Side-chain preferences of an antibody Fv directed at HoxQ

The site on the hydrogenase maturation factor HoxQ of Rhodovulum sp. P5 poses a problem of mixed charge. Arginines and glutamates lie close together on a helix and neighbouring strands, with hydrophobic side chains scattered among them, so a binder must bury surface while accommodating charges of both signs. Every structure and outcome here is a computed prediction, unsupported by affinity measurements.

Target sequence: MVLSLLAELARHLDHLALTGEPAAIDLRSLPITPQGRERLEATLGRGEVTATIQSGGRSEVAETAYPGLWWVRHLGAGDRLLTERLEIATVPEALAAAPADIAAASARLAATLNALSEGEETHVTS

Starting Fv: VH: EVQLVQSGAEVKKPGASVKVSCKASGFFFASGYTHWVRQRPGQGLEWIGWIDPSNGKTMFDPKFQGKARITVDASISTAYLELSRLRSDDTAVYYCSRSLLEYWGQGTLVTVSS VL: AVVMTQTPLSLPVTLGQPASISCKSSQSLLDGNDPAILNWFQQRPGQSPKRLIYLVSNRSSGVPDRFSGSGSGTDFTLKISRVEAEDLGVYYCWQGLNDQGTFGQGTKLEIK

Computed backbone of the complex, before any changes:
Amino acid sequence: MVLSLLAELARHLDHLALTGEPAAIDLRSLPITPQGRERLEATLGRGEVTATIQSGGRSEVAETAYPGLWWVRHLGAGDRLLTERLEIATVPEALAAAPADIAAASARLAATLNALSEGEETHVTS
Amino acid sequence: EVQLVQSGAEVKKPGASVKVSCKASGFFFASGYTHWVRQRPGQGLEWIGWIDPSNGKTMFDPKFQGKARITVDASISTAYLELSRLRSDDTAVYYCSRSLLEYWGQGTLVTVSS
Amino acid sequence: AVVMTQTPLSLPVTLGQPASISCKSSQSLLDGNDPAILNWFQQRPGQSPKRLIYLVSNRSSGVPDRFSGSGSGTDFTLKISRVEAEDLGVYYCWQGLNDQGTFGQGTKLEIK
Repeated sequence: MVLSLLAELARHLDHLALTGEPAAIDLRSLPITPQGRERLEATLGRGEVTATIQSGGRSEVAETAYPGLWWVRHLGAGDRLLTERLEIATVPEALAAAPADIAAASARLAATLNALSEGEETHVTS
Repeated sequence: EVQLVQSGAEVKKPGASVKVSCKASGFFFASGYTHWVRQRPGQGLEWIGWIDPSNGKTMFDPKFQGKARITVDASISTAYLELSRLRSDDTAVYYCSRSLLEYWGQGTLVTVSS
Repeated sequence: AVVMTQTPLSLPVTLGQPASISCKSSQSLLDGNDPAILNWFQQRPGQSPKRLIYLVSNRSSGVPDRFSGSGSGTDFTLKISRVEAEDLGVYYCWQGLNDQGTFGQGTKLEIK
């Protein structure tokens, strides 16, 4: 299992390098043993980048020793592991803002700007 | 980085119990085994067992079954080793370790003497 | 349970010379096509063990390339191509087959 999974990761990383196309592997859906997961983790190593995302729960993102290959974990109550995946991407999707969230943020910022401009016009009484 | 910090030294009388803690800081506490290892004075390393924090499952070397108990509190990223019915030959340094024994705690000396 | 037997138990060396430590398991550590869980550790006096080699032959981060591991099945070897003063200490092998673990007895590396 571990060697075949490493081979698949290597293929995805090569594809990312050649085309820019990302991929992901959900470890919780695979019949990987706990020992197999430890073997995989030991082989992939650690890189320089980590991130924690607080959004209704806690997500942890860590770069492996292979640029473009990322651990992504989602934690529930009591920091119990809910999901665990490997993302093959320049920047993992877990760190990307969703388009809907960006659109909502644009609208909120426009409203804030309008409120500040109305306050300024009120002071100036034009 | 992963860092493993263990509780301080303990002095116990024979027949007592002891509980040693190992607090992990780092990305993957919930997804990897925490191992416990014993080293008696002047002797080599002895593997005790592990716990999987994701489900609480444990595995032990047969020598330690019934003697050792391993538990976890995932909310504070801490594993525990509990030893019961202590004898003088349980005097040792106890280490925790993670990631196929890549990371090690500083060790906890447990001294059992009358 | 798997028994790990290290030889020699004491290894006096001359600085700059090679050293070799053997670890033999009582049963095969083959695990299908996956790398065997066979690790090597160094322990200096008063310190926690430090992992040198994992999965038979892979060096841990920060470990000098003068350390190498090899072997298969029941026979495994740690080699130091050129011993340096900081290499003194006790070396252990460890196996993890079937979610269990066993250390070898240790090999003390010391200067002649």

Numbering is sequential along each chain. Binder residues are labelled VH or VL, and unlabelled residues belong to HoxQ. Initially, VL and VH CDR-H3 meet the helix bearing Gln35, Glu38 and Arg39, while CDR-H1 extends to the strands around Trp71 and Arg73. Each mutant is compared with the template, the best design so far, and its substitutions are discarded unless it becomes the new template.

1. VL N33D, in CDR-L1, is predicted to be neutral. Amide and carboxylate alike only graze Leu3, so the added charge finds no partner. Elsewhere, VH Ser31 loses a hydrogen bond to Arg73 and VH Phe27 some strand contacts, at no apparent net cost.

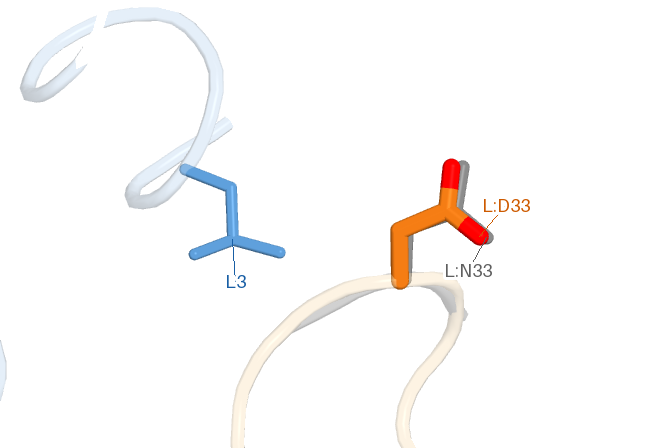
VL N33D beside target Leu3, with the old side chain gray, the new one orange and the target blue. Throughout, dashed lines are the polar contacts of just the one model drawn; the text counts only contacts that most of the models share.

2. VL D31W, in the same loop, causes a large fall in predicted affinity. The aspartate lies against Arg39 and forms a salt bridge with it, whereas the tryptophan mutant cannot be docked reliably. Lost charge pairing and the bulk of the indole are both plausible causes.

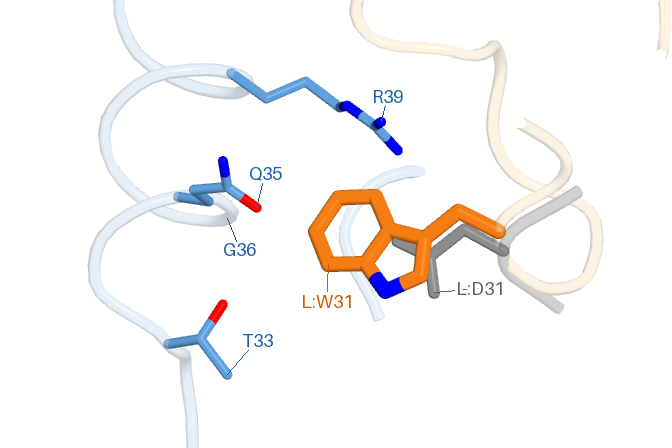
VL D31W with target Thr33, Gln35, Gly36 and Arg39.

3. VL N98K, in CDR-L3, leaves predicted affinity essentially unchanged. Lysine, like asparagine, makes only marginal contact with Gln35, suggesting that this side chain contributes little. In CDR-H1, VH Phe28 gains strand contacts as VH Phe27 gives them up.

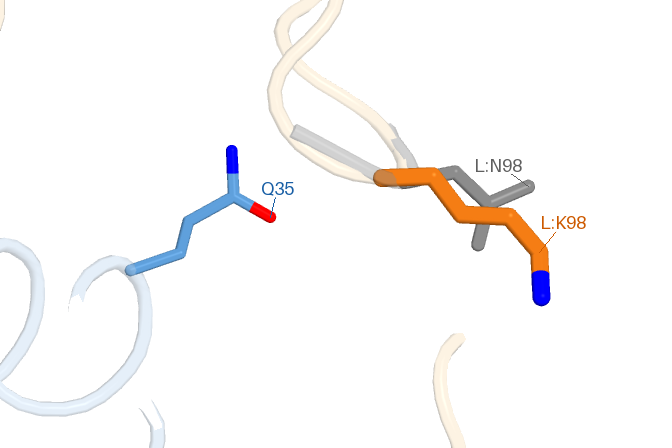
VL N98K with target Gln35.

4. VH G26F, at the start of CDR-H1, is neither favored nor disfavored by the calculation. Glycine has no consistent contact, and the phenyl ring merely brushes Arg46, probably burying too little surface to matter. VH Phe27 meanwhile leaves Val61 and Ala62.

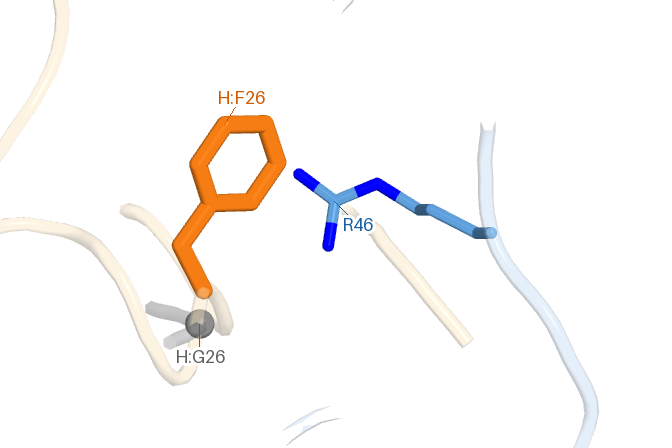
VH G26F with target Arg46.

5. VH L100G, in CDR-H3, is predicted to be strongly deleterious. Leucine rests against Glu38, and without it no dependable complex emerges. Glycine presumably leaves a cavity against the helix and may also loosen this short loop.

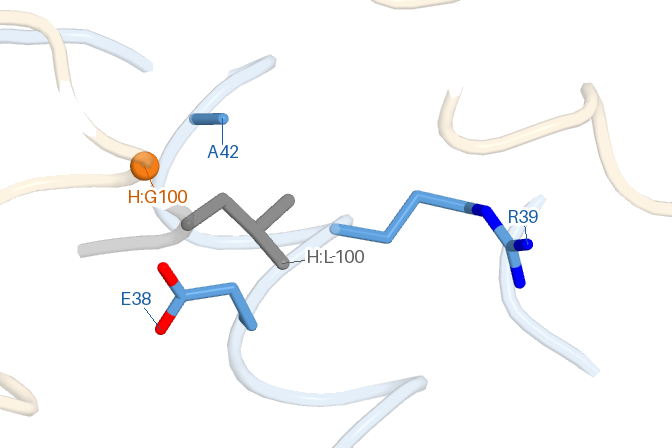
VH L100G with target Glu38, Arg39 and Ala42.

6. VH S31P/VL Y54I, in CDR-H1 and the VL framework respectively, gives a predicted loss. Serine hydrogen-bonds to Arg73 and, through its backbone, to Arg37; proline keeps only packing against Arg73. Isoleucine contacts Ala42 as tyrosine does, and VH Phe27 loses its strand contacts. The missing hydrogen bonds are a plausible cause, but neither substitution is tested alone.

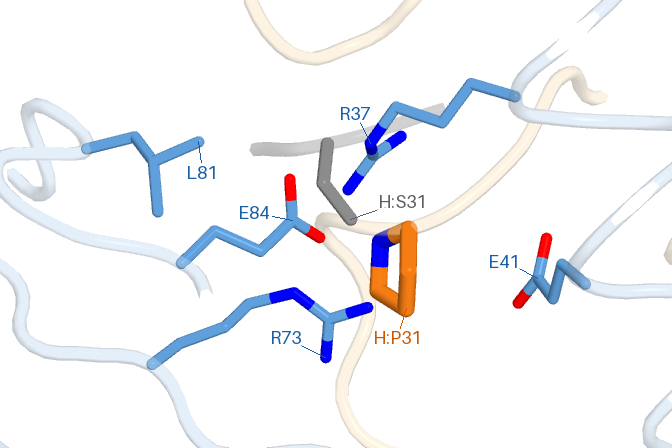
VH S31P with target Arg37, Glu41, Arg73, Leu81 and Glu84.

7. VH S54A/VL L97V, in CDR-H2 and CDR-L3, produces neither a predicted gain nor a loss. Alanine reaches Leu81 where serine has no lasting contact, and valine stays as peripheral to Gln35 as leucine. A backbone hydrogen bond from VL Asn98 to Gln35 also appears, without evident net benefit.

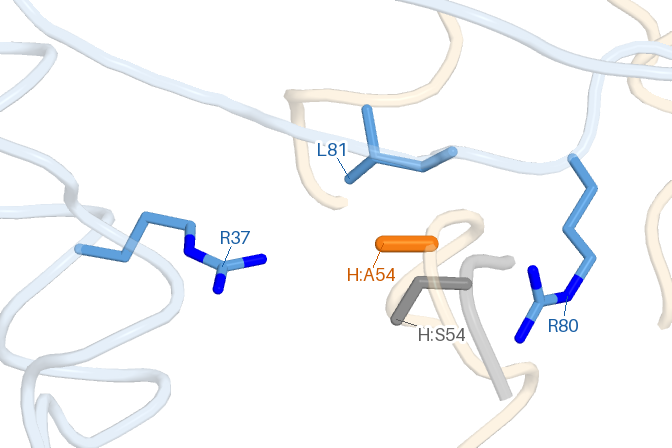
VH S54A with target Arg37, Arg80 and Leu81.

8. With VH S54D, predicted affinity rises. The carboxylate forms a salt bridge with Arg28, which neither serine nor alanine can supply. This charge pairing probably explains the gain, which comes despite VH Phe27 withdrawing from the strand. The mutant becomes the template.

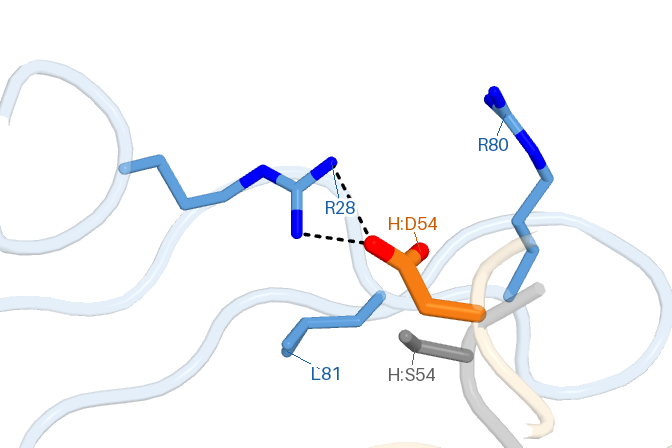
VH S54D with target Arg28, Arg80 and Leu81.

9. VH G32H, in CDR-H1, is strongly disfavored by the calculation. Glycine sits at the edge of contact with Pro34, Arg37 and Glu38, and the histidine mutant has no well-defined binding mode. The loop may pass too close to the helix to admit a ring, or may need glycine's backbone freedom.

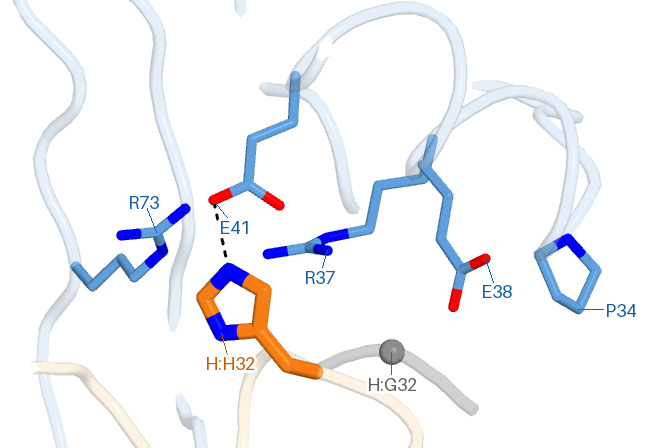
VH G32H with target Pro34, Arg37, Glu38, Glu41 and Arg73.

10. VL N33D/G96Y, spanning CDR-L1 and CDR-L3, is predicted to be beneficial. Glycine offers a backbone hydrogen bond to Gln35; tyrosine instead lies against Gln35 and Glu38 and hydrogen-bonds to the latter. VH Ser31 and VH Tyr33 gain contacts with Arg73 and Glu38 respectively, while VL Tyr54 loses a hydrogen bond to the Ala42 backbone. VL Asp33 still only skims Leu3 and is neutral alone in mutant 1, so the tyrosine is the likely source of the gain. Both substitutions enter the template.

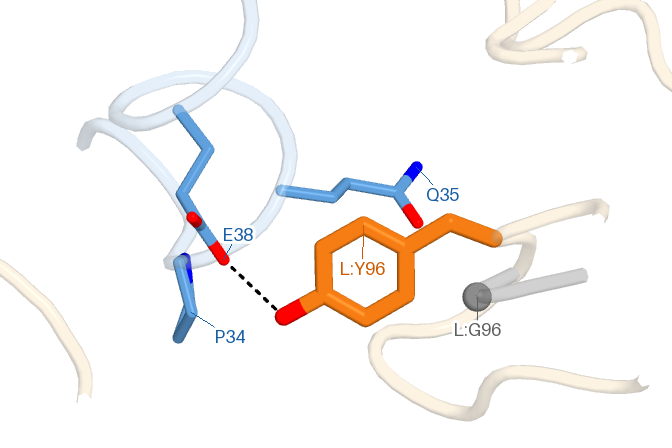
VL G96Y with target Pro34, Gln35 and Glu38.

11. Predicted affinity falls with VH E102Q, in CDR-H3. Neither glutamate nor glutamine touches the target consistently, so the contacts do not explain the result. An effect on loop conformation or longer-range electrostatics is possible.

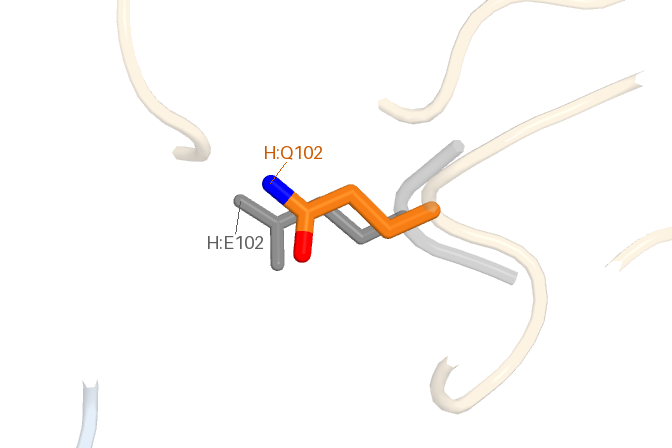
VH E102Q, with no target residue near enough to be drawn.

12. VL P35T, in CDR-L1, has no appreciable effect on predicted affinity. Threonine gives up proline's packing against Leu3 and Arg39 but preserves the backbone hydrogen bond to Arg39. The main chain here seems to matter more than the ring.

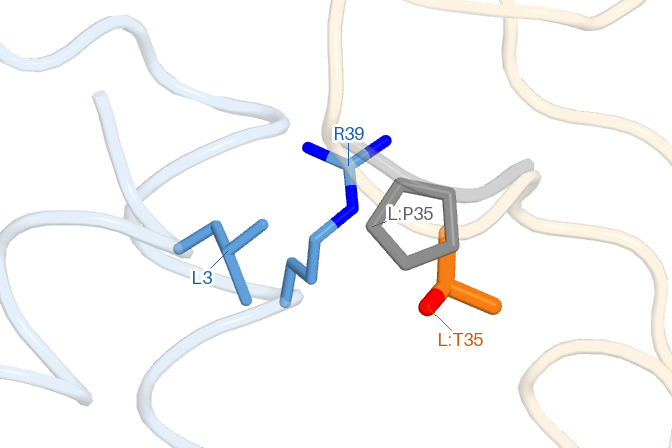
VL P35T with target Leu3 and Arg39.

13. VH L100D brings a large predicted loss. Leucine's packing and backbone hydrogen bond with Glu38 give way to a close approach of like charges. The hydrogen bonds from VL Tyr96 to Glu38 and from VL Asp31 to Gln35 also disappear. Repulsion probably contributes, but the similar result with glycine suggests that losing leucine's nonpolar bulk is costly in itself.

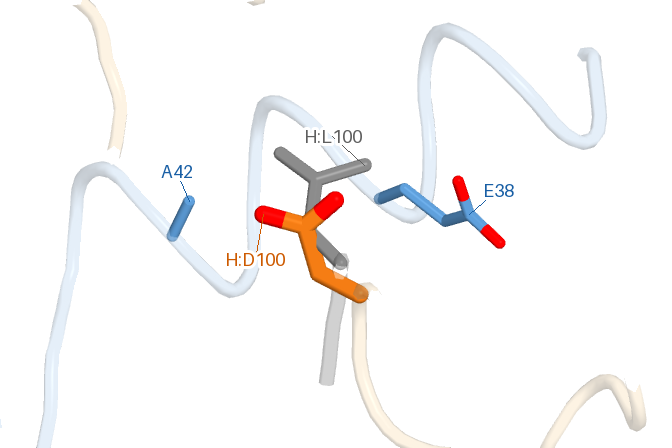
VH L100D with target Glu38 and Ala42.

14. For VH Y33W/D54L, in CDR-H1 and CDR-H2, predicted affinity falls sharply. Tryptophan retains tyrosine's contacts with Pro34 and Glu38 but not Arg37. Leucine keeps aspartate's contact with Leu81 but cannot form its salt bridge to Arg28, and VH Ser31 no longer rests on Arg73. The loss cannot be apportioned between the substitutions.

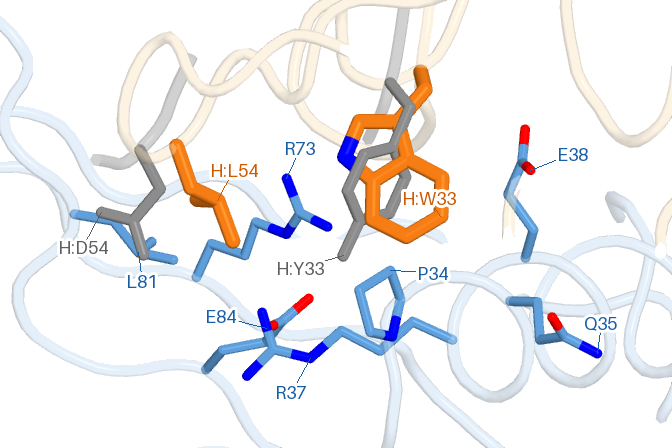
VH Y33W/D54L with target Pro34, Arg37, Glu38, Arg73 and Leu81.

15. VH D54H is disfavored by the calculation. Histidine preserves the Leu81 contact while forfeiting the salt bridge to Arg28. Since alanine, leucine and histidine all reach Leu81, and none of those mutants improves on its template, the advantage of aspartate appears to lie in its charge.

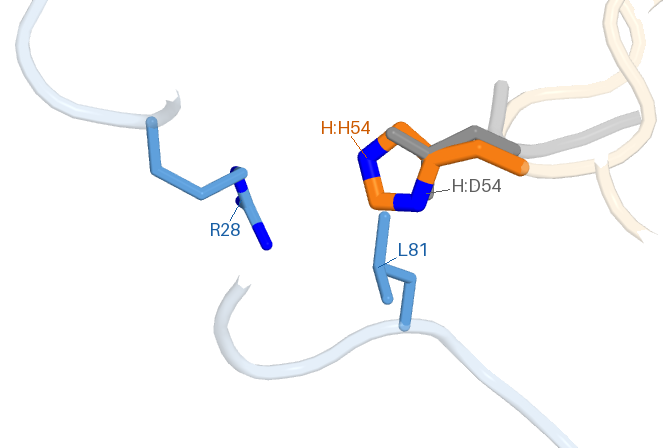
VH D54H with target Arg28 and Leu81.

16. VH A30P, in CDR-H1, yields a predicted gain. Alanine lies at the fringe of Leu75, Asp79 and Leu81, whereas proline sits against Trp71. The surroundings rearrange: VH Phe28 leaves Glu60, Ala62 and Arg73, and VH Asp54 gains a salt bridge to Arg73 while approaching the like charge of Glu84. Proline may help both by packing against the indole and by stiffening the loop. The substitution is carried forward.

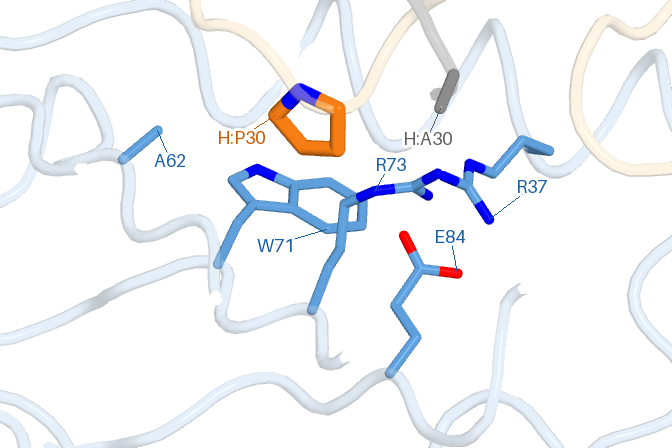
VH A30P, with the old binder overlaid on the new pose, among target Arg37, Ala62, Trp71, Arg73 and Glu84.

The best design overall carries VH A30P/S54D and VL N33D/G96Y. Its predicted affinity is far above that of the starting Fv, and its interface is modelled with confidence.

Final Fv: VH: EVQLVQSGAEVKKPGASVKVSCKASGFFFPSGYTHWVRQRPGQGLEWIGWIDPDNGKTMFDPKFQGKARITVDASISTAYLELSRLRSDDTAVYYCSRSLLEYWGQGTLVTVSS VL: AVVMTQTPLSLPVTLGQPASISCKSSQSLLDGDDPAILNWFQQRPGQSPKRLIYLVSNRSSGVPDRFSGSGSGTDFTLKISRVEAEDLGVYYCWQYLNDQGTFGQGTKLEIK

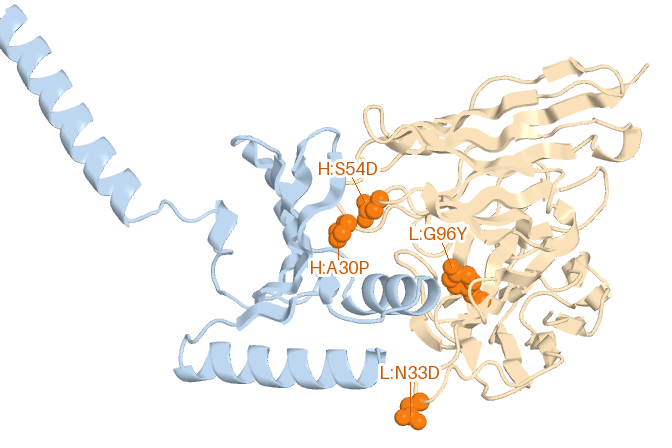
The whole final complex, with HoxQ pale blue, the Fv pale orange and side chains that differ from the start as orange spheres.

The predictions favor a binder centred on the target helix from Pro34 to Ala42. Glu38 is best met by nonpolar bulk and neutral hydrogen-bond donors: leucine at VH 100 and tyrosine at VL 96, supported by VH Tyr33 and VH His35. Arg39 is served by aspartates at VL 31 and VL 34, the latter untested by substitution, and by the backbone of VL 35. Gln35 takes hydrogen bonds from CDR-L3 and VL Asp31. Toward the strands, the calculation prefers proline at VH 30 against Trp71 and aspartate at VH 54, which pairs with Arg28 or Arg73 depending on the pose.

The predictions argue against glycine or aspartate at VH 100, bulky rings at VH 32 or VL 31, and removal of the carboxylate at VH 54 or VH 102. VH Ser31, which hydrogen-bonds to Glu41 in the final model, and VH Tyr33 are prudent to keep, although both are tested only in double mutants. VH 26 and VL 33, 35, 97 and 98 tolerate the substitutions examined, but marginal contacts at the rim bring no predicted gain.